Interviewer: The target is ferrous iron transport protein A, from unclassified Planctomycetaceae: MSYTTGMELVPLCAMTAGETGLIREVDGTADFVKRLCEMGLSHGSEIQMLTPGTPCIVAVNHQRISLRGDDEMAIYVEILRPALKN

The starting binder is a nanobody: QVQLVESGGGSVQPGESLRLSCQASGRVVDLDDMAWYRQAPGKQRELVARILGDILLMYGDSAWGRFTISRDNTRNTVYLQMTSLNVEDTAVYYCNGDSFRNGRNEPEQDYWGRGTQVTVSS

Co-folded model of the target and the binder:
């Protein structure tokens, strides 16, 4: 059992527009993980998908971040279940 | 030595566009982390946009939807395309490059341009 909280972890790029989640896992090289953490992309951070795709566009900590998919980096998110907006 | 030179600033009317350029002299690979900051009179300097390699673009709330950062590595140049400008965008815009190092960020290791003035007024 790799995931325990929330029960539904998805890759960041699989989120749909408007979904909000909590970052639970960030995989990649040490340098990229550190840079992502400095930019607010770390365990426990709230993230909202704005525009799915490659690149995808997300909101974190009042900033907008455009990310491209990469087989050396992966972000996994626990989806927060919205009531009606998605 | 790395030097950053901004250009493209000027005076424009609300709703108009400007494109800022920041040309780096030196090794481009050492400045994989490039950004635009701005400082208006009486305010703290704030992040406008940041680009990390080809992977990540980051925008502050005031820039989102209106400004685009991009890079041309063949010219060692980073751009800020600004559209739908308004009076709150009046500021000195600074180019910043960071020779990223494992461990600590240190301000003395950052490279900053001298800034270019953008003025938006009718």
């Amino acid at each position: 059992m790799s995931y325990t909280t929330g029960m539904e972890l998805v890759p960041l790029c699989a989120m749909t527009a408007g979904e909000t989640g909590l970052i639970r896992e960030v995989d990649g090289t040490a340098d990229f993980v550190k840079r992502l953490c400095e930019m607010g992309l770390s365990h426990g951070s709230e993230i909202q998908m704005l525009t799915p795709g490659t690149p995808c566009i997300v909101a974190v900590n009042h900033q907008r971040i455009s990310l491209r998919g990469d087989d050396e980096m992966a972000i996994y998110v626990e989806i927060l279940r919205p009531a009606l907006k998605n | 030595q790395v030097q950053l030179v901004e250009s493209g600033g000027g005076s424009v009317q609300p709703g108009e566009s400007l494109r800022l350029s920041c040309q780096a002299s030196g090794r481009v690979v050492d400045l994989d982390d490039m950004a635009w900051y701005r400082q208006a009179p009486g305010k703290q300097r704030e992040l406008v946009a940041r680009i990390l390699g080809d992977i990540l673009l980051m925008y502050g709330d005031s820039a989102w939807g209106r400004f685009t950062i991009s890079r041309d590595n063949t010219r060692n140049t980073v751009y800020l395309q600004m559209t739908s400008l308004n009076v709150e965008d009046t500021a000195v815009y600074y180019c910043n490059g960071d020779s990223f190092r494992n461990g600590r960020n240190e301000p003395e290791q950052d490279y900053w341009g001298r800034g270019t003035q953008v003025t938006v007024s009718s």

Where do they meet?

Designer: The structures, and the effect of every sequence change, are inferred by computation rather than measured. Numbering runs sequentially along each chain, without an antibody scheme.

The binder's CDR2 pairs backbone to backbone with a target strand at Arg64, Ser66 and Arg68. Binder Leu52, Ile55, Leu56 and Met58 cover a hydrophobic patch formed by target Phe32 and Met39 on a helix and Ile65 and Leu67 on the strand. Nearby, target Arg35 meets binder Asp33 and Phe100. Each round modifies the best design so far, the parent.

Interviewer: Is the G53R and S99P variant a gain or a loss for binding?

Designer: A predicted gain, so both carry forward. Neither old residue has a steady target contact. Arg53, in CDR2, now grazes target Phe32 and Glu72, while Pro99, in CDR3, still makes no lasting contact. Binder Arg50 also gains a salt bridge to target Glu38. A positive charge near Glu72 may help, but neither replacement is isolated.

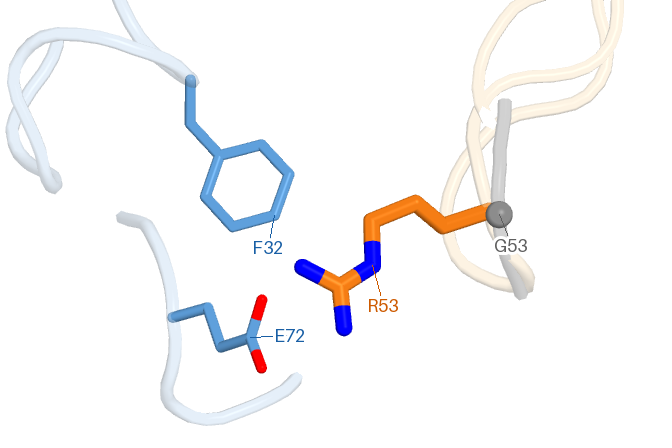
G53R beside target Phe32 and Glu72, with the old side chain gray, the new one orange and target residues blue. Here and below, any dashes link polar atoms that lie close in one sampled model; the text goes by what most predictions agree on, which may be fewer bonds.

Interviewer: How would you characterise the impact of L56V and M58Q on the bound state?

Designer: It is predicted to be greatly destabilised. In the parent, Leu56 rests against target Met39, Ile65 and Leu67, and Met58 against Met39, Gln63 and Ile65. The variant has no dependable placement, so disturbed packing on this patch is only a guess.

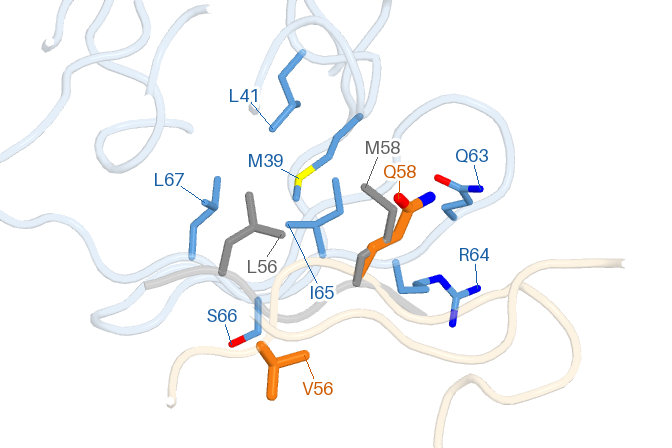
L56V and M58Q overlaid on the parent's pose, near target Met39, Gln63, Ile65 and Leu67.

Interviewer: Is binding preserved with M58Q and E108R?

Designer: No, predicted binding is reduced. Gln58 keeps methionine's contacts with target Met39 and Ile65, and hydrogen-bonds to Gln63. In CDR3, Arg108 gives up glutamate's faint contact with target Lys34, and framework Asp61 leaves target His62. Either loss might contribute.

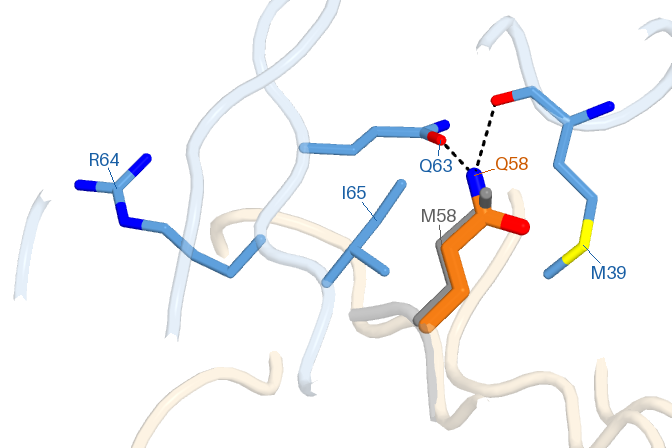
M58Q among target Met39, Gln63 and Ile65.

Interviewer: After L57I and M58Q, does the binder attach better?

Designer: No, it is expected to attach less well. Binder Ile57 keeps leucine's backbone hydrogen bond to target Ser66. Gln58 again bonds to target Gln63 but now loses Ile65, and the contact with target His62 also goes. Thinner packing along the strand may be the cost.

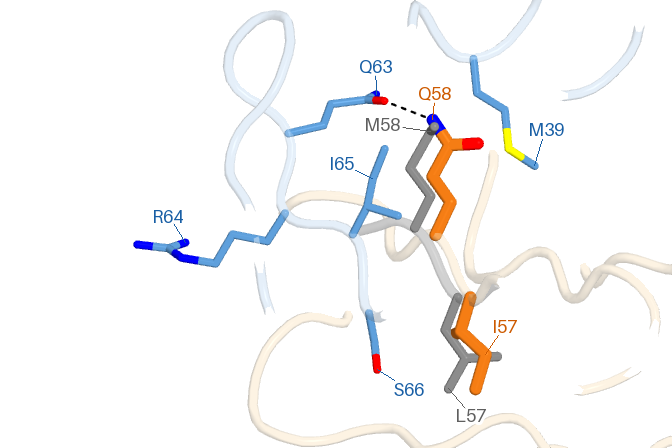
L57I and M58Q near target Met39, Gln63, Ile65 and Ser66.

Interviewer: Is V28I with M58Q a gain or a loss?

Designer: A large predicted loss. The parent's Val28, in CDR1, has no steady target contact, while its Met58 lies on the hydrophobic patch. The variant's position is too uncertain for contacts to explain the drop.

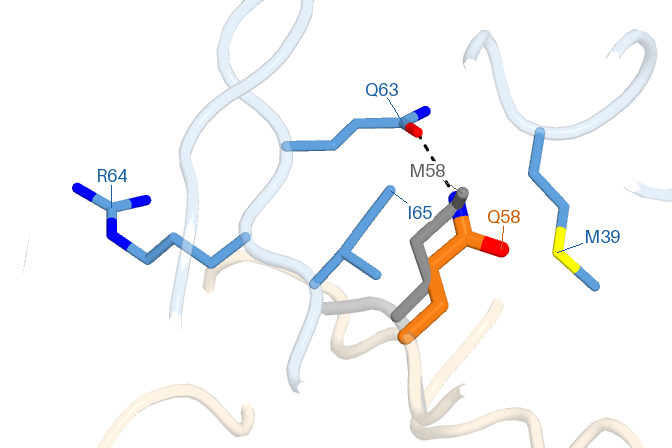
M58Q with target Met39, Gln63, Arg64 and Ile65.

Interviewer: What do L56V and E108R do to the bound state?

Designer: They strongly destabilise it in the prediction, leaving no reliable pose. Valine shortens a side chain that reaches target Met39, Ile65 and Leu67, and arginine reverses a charge near target Lys34. I cannot separate their effects.

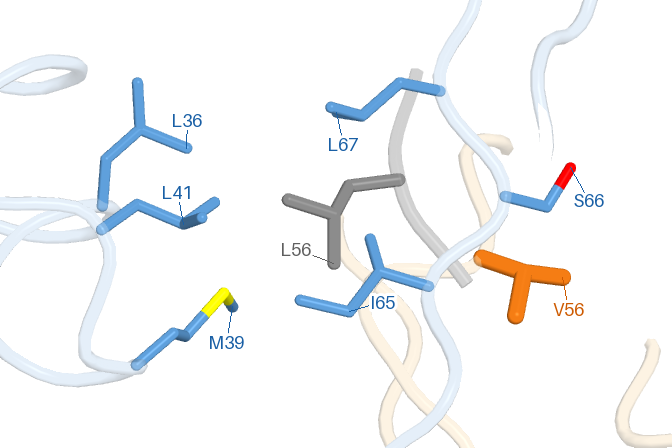
L56V superimposed on the parent's pose, near target Leu36, Met39, Ile65 and Leu67.

Interviewer: Does binding survive R50L and D54S?

Designer: Predicted binding is sharply reduced. In the parent's CDR2, Arg50 pairs with target Glu38 and leans on Met39, while Asp54 only brushes target Arg68. The variant's contacts are uncertain, but leucine cannot form that salt bridge, which plausibly matters.

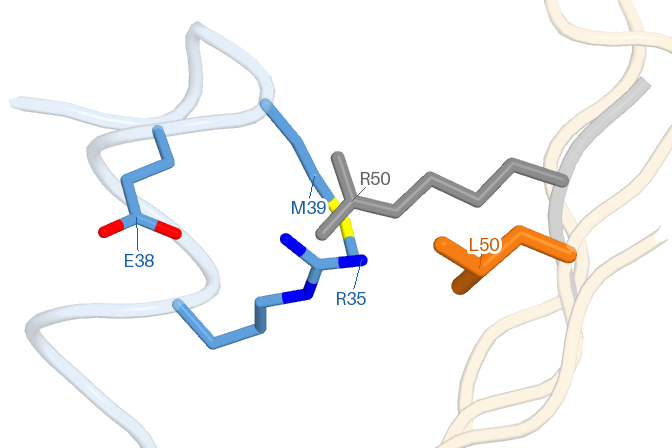
R50L beside target Arg35, Glu38 and Met39.

Interviewer: Does the binder attach better with L56F and L57Y?

Designer: No, less well, as modelled. Binder Leu56 sits between the target's helix and strand, and Leu57 pairs with target Ser66 through its backbone. Aromatic rings may crowd this arrangement, though there is no trustworthy pose to confirm it.

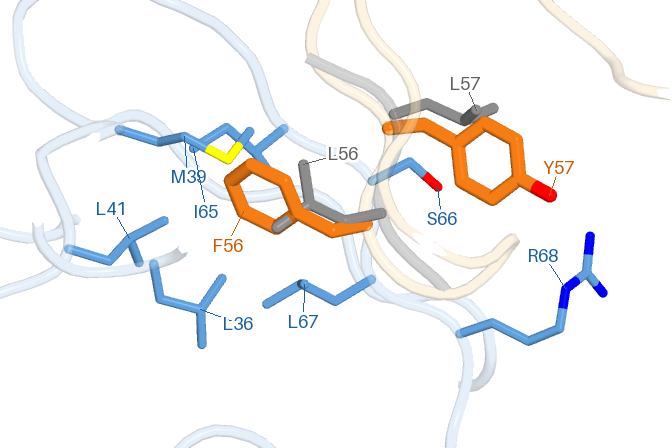
L56F and L57Y near target Met39, Ile65, Ser66 and Leu67.

Interviewer: Are R50K and R53N a gain or a loss?

Designer: A large computed loss, with no settled placement. Lysine keeps the charge but may not reproduce Arg50's reach and bonding geometry at target Glu38 and Met39. Asparagine also removes the positive charge near target Glu72, so either could be responsible.

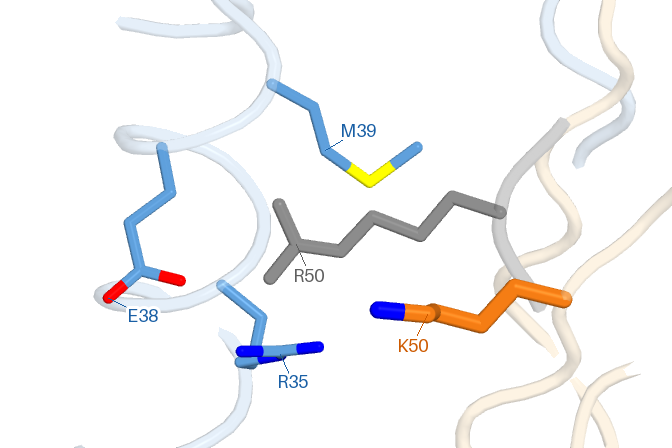
R50K with target Arg35, Glu38 and Met39.

Interviewer: How do L56V and L57I affect the bound state?

Designer: It is predicted to be greatly stabilised, and this becomes the parent. Val56 keeps target Met39 and Leu67, exchanging Ile65 for Leu36. Binder Ile57 retains the backbone bond to target Ser66. Binder Ile55 gains contacts with target Asp70 and Met73, and binder Asp98 gains a backbone hydrogen bond with target Arg35, although the contact with target His62 goes.

Both new residues are beta-branched, a shape that favours strands, so together they may seat CDR2 better. Each loses earlier with other partners, which suggests that the combination matters.

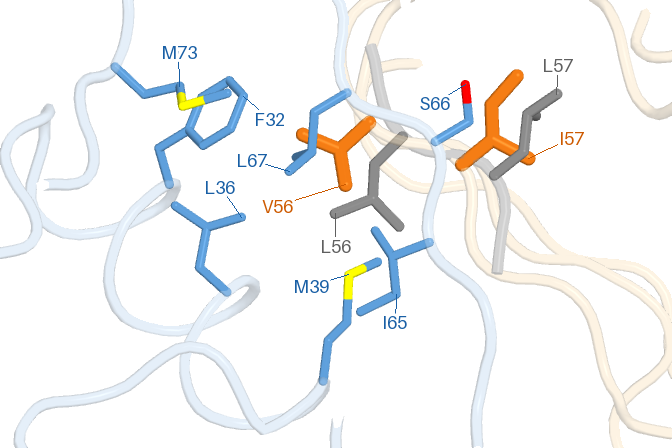
L56V and L57I among target Leu36, Met39, Ser66, Leu67 and Met73.

Interviewer: Is binding preserved with M58Q and P99Y?

Designer: Preserved and improved, by prediction, and both carry forward. Gln58 maintains the packing against target Met39 and Ile65 and adds a hydrogen bond to Gln63. Tyr99 keeps the backbone bond to target Arg35 that Pro99 makes in this parent, while binder Asp98 loses its own.

The Gln63 bond also appears in losing rounds, so it cannot explain the gain alone. Glutamine may suit its new neighbours, or tyrosine may supply the benefit.

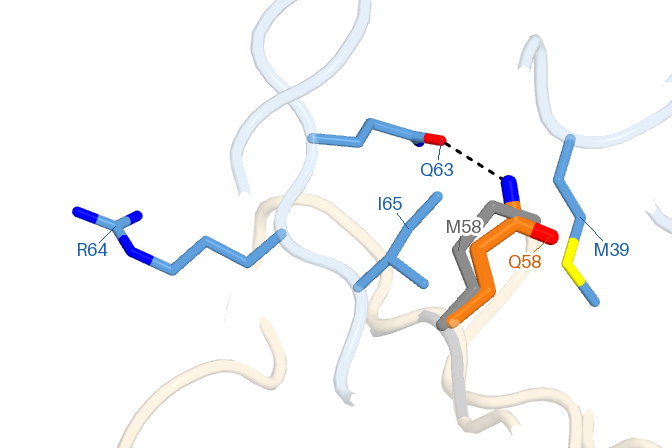
M58Q beside target Met39, Gln63 and Ile65.

Interviewer: Is R50Q with Y99F a gain or a loss?

Designer: A heavy predicted loss, and the binder cannot be placed reliably. Glutamine removes Arg50's like-charge encounter with target Arg35, but also its salt bridge to Glu38. Phenylalanine could in principle keep Tyr99's backbone bond, so I suspect position 50, without proof.

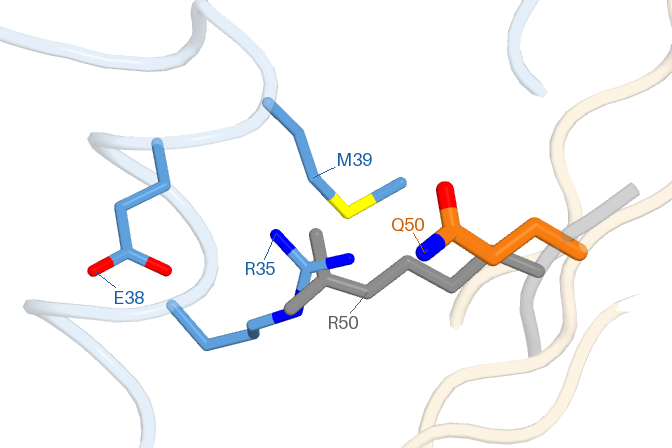
R50Q near target Arg35, Glu38 and Met39.

Interviewer: What is the impact of L52D and I57T on the bound state?

Designer: Severe predicted destabilisation, with no clear pose. Binder Leu52 lies against target Phe32, Arg35 and Met39, where burying aspartate's charge is probably costly. Threonine keeps the branching of binder Ile57, opposite target Ser66, but is more polar and may contribute too.

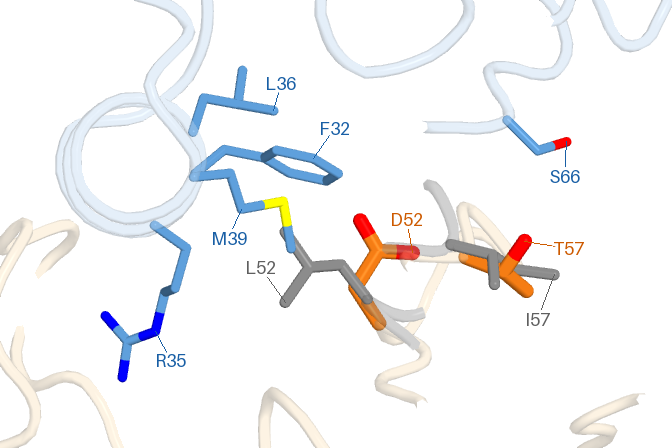
L52D and I57T overlaid on the parent's pose, with target Phe32, Arg35, Met39 and Ser66.

Interviewer: Is binding preserved with R50Y and F100R?

Designer: No, it is predicted to fall steeply. The new contacts are uncertain, but tyrosine cannot replace the salt bridge to target Glu38. Binder Phe100 covers target Asp31, Phe32 and Arg35, and arginine there would trade a ring for a charge that Arg35 may repel.

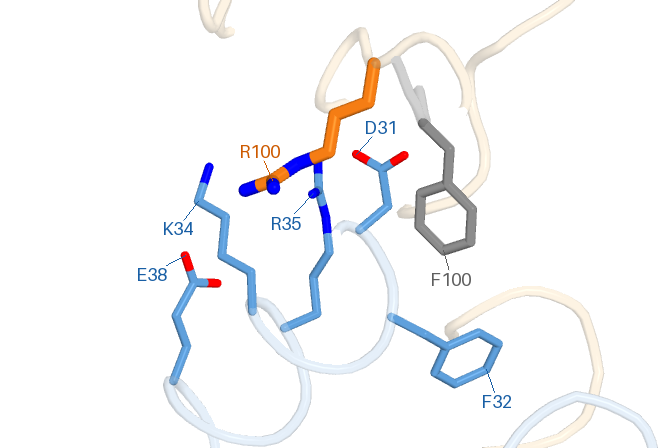
F100R laid onto the parent's pose, near target Asp31, Phe32 and Arg35.

Interviewer: After I55Q and Y99W, does the binder attach better?

Designer: No, it is expected to attach far less well. Gln55 keeps target Phe32 and the backbone bond to Arg68, but loses isoleucine's packing against Glu72. Binder Asp54 also loses its backbone bond with Arg68, while Trp99 keeps the one to target Arg35. The CDR2 turn may loosen, though these modest changes hardly explain so large a drop.

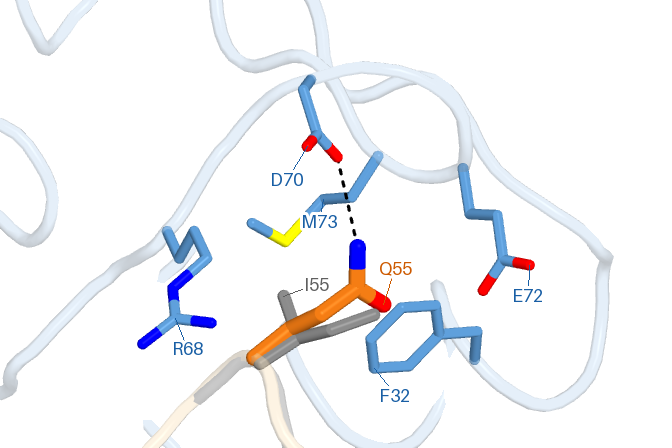
I55Q among target Phe32, Arg68 and Glu72.

Interviewer: Are Q58V and F100L a gain or a loss?

Designer: A predicted loss. Val58 touches target Met39, Gln63 and Ile65 but cannot make glutamine's hydrogen bond. Leu100 meets the same target residues as phenylalanine, with less surface. These costs may outweigh the relief of binder Asp33 no longer sitting near the like charge of target Glu38.

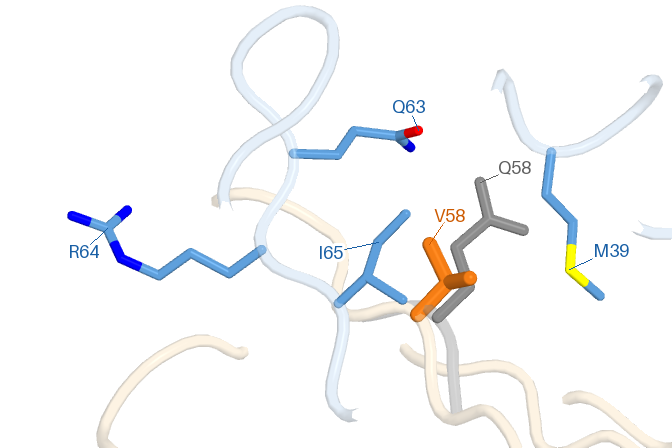
Q58V beside target Met39, Gln63 and Ile65.

Interviewer: How would you characterise the bound state with I57W and Q58Y?

Designer: Greatly destabilised, as computed, with no convincing placement. In the parent, these positions bond to target Ser66 and Gln63 and cover Met39 and Ile65. Two bulky rings may disrupt the strand pairing.

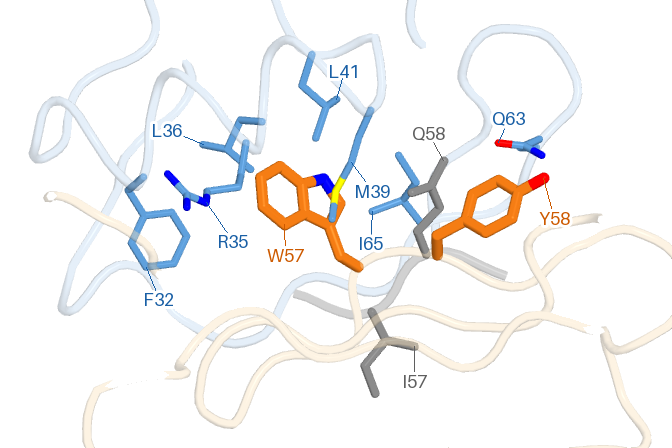
I57W and Q58Y superimposed on the parent's pose, near target Met39, Gln63 and Ile65.

Interviewer: Which design is best overall?

Designer: The one carrying G53R, L56V, L57I, M58Q and S99Y, the last by way of proline. Its modelled interface is confident, and its predicted binding is far better than at the start. Its sequence is: QVQLVESGGGSVQPGESLRLSCQASGRVVDLDDMAWYRQAPGKQRELVARILRDIVIQYGDSAWGRFTISRDNTRNTVYLQMTSLNVEDTAVYYCNGDYFRNGRNEPEQDYWGRGTQVTVSS

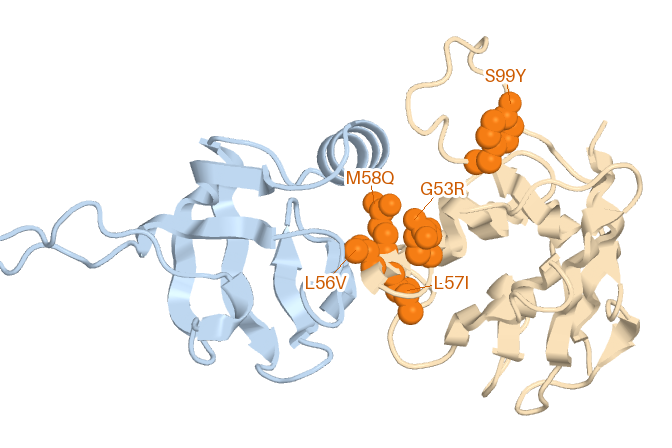
The final complex, with the target pale blue, the binder pale orange and side chains that differ from the start as orange spheres.

Interviewer: What does this target want from a binder?

Designer: The predictions favour a CDR2 strand whose positions 55, 57 and 59 pair with the backbone of target Arg68, Ser66 and Arg64. They favour aliphatic side chains at binder 52, 55 and 56 over the patch around target Phe32 and Met39, with binder Val56 and Ile57 taken together. Binder Gln58, reaching target Gln63, wins only alongside that pair and Tyr99.

Around this core, they favour complementary charges: binder Arg50 with target Glu38, Arg53 with target Glu72, Asp33 and Asp98 with target Arg35, and Glu108 with target Lys34. Binder Phe100 adds a ring against the helix.

They disfavour variants that replace binder Arg50 or Phe100, put polar residues at 52 or 55, or introduce pairs of aromatic residues across 56 to 58. Since every round changes two residues, each single-position preference remains an inference.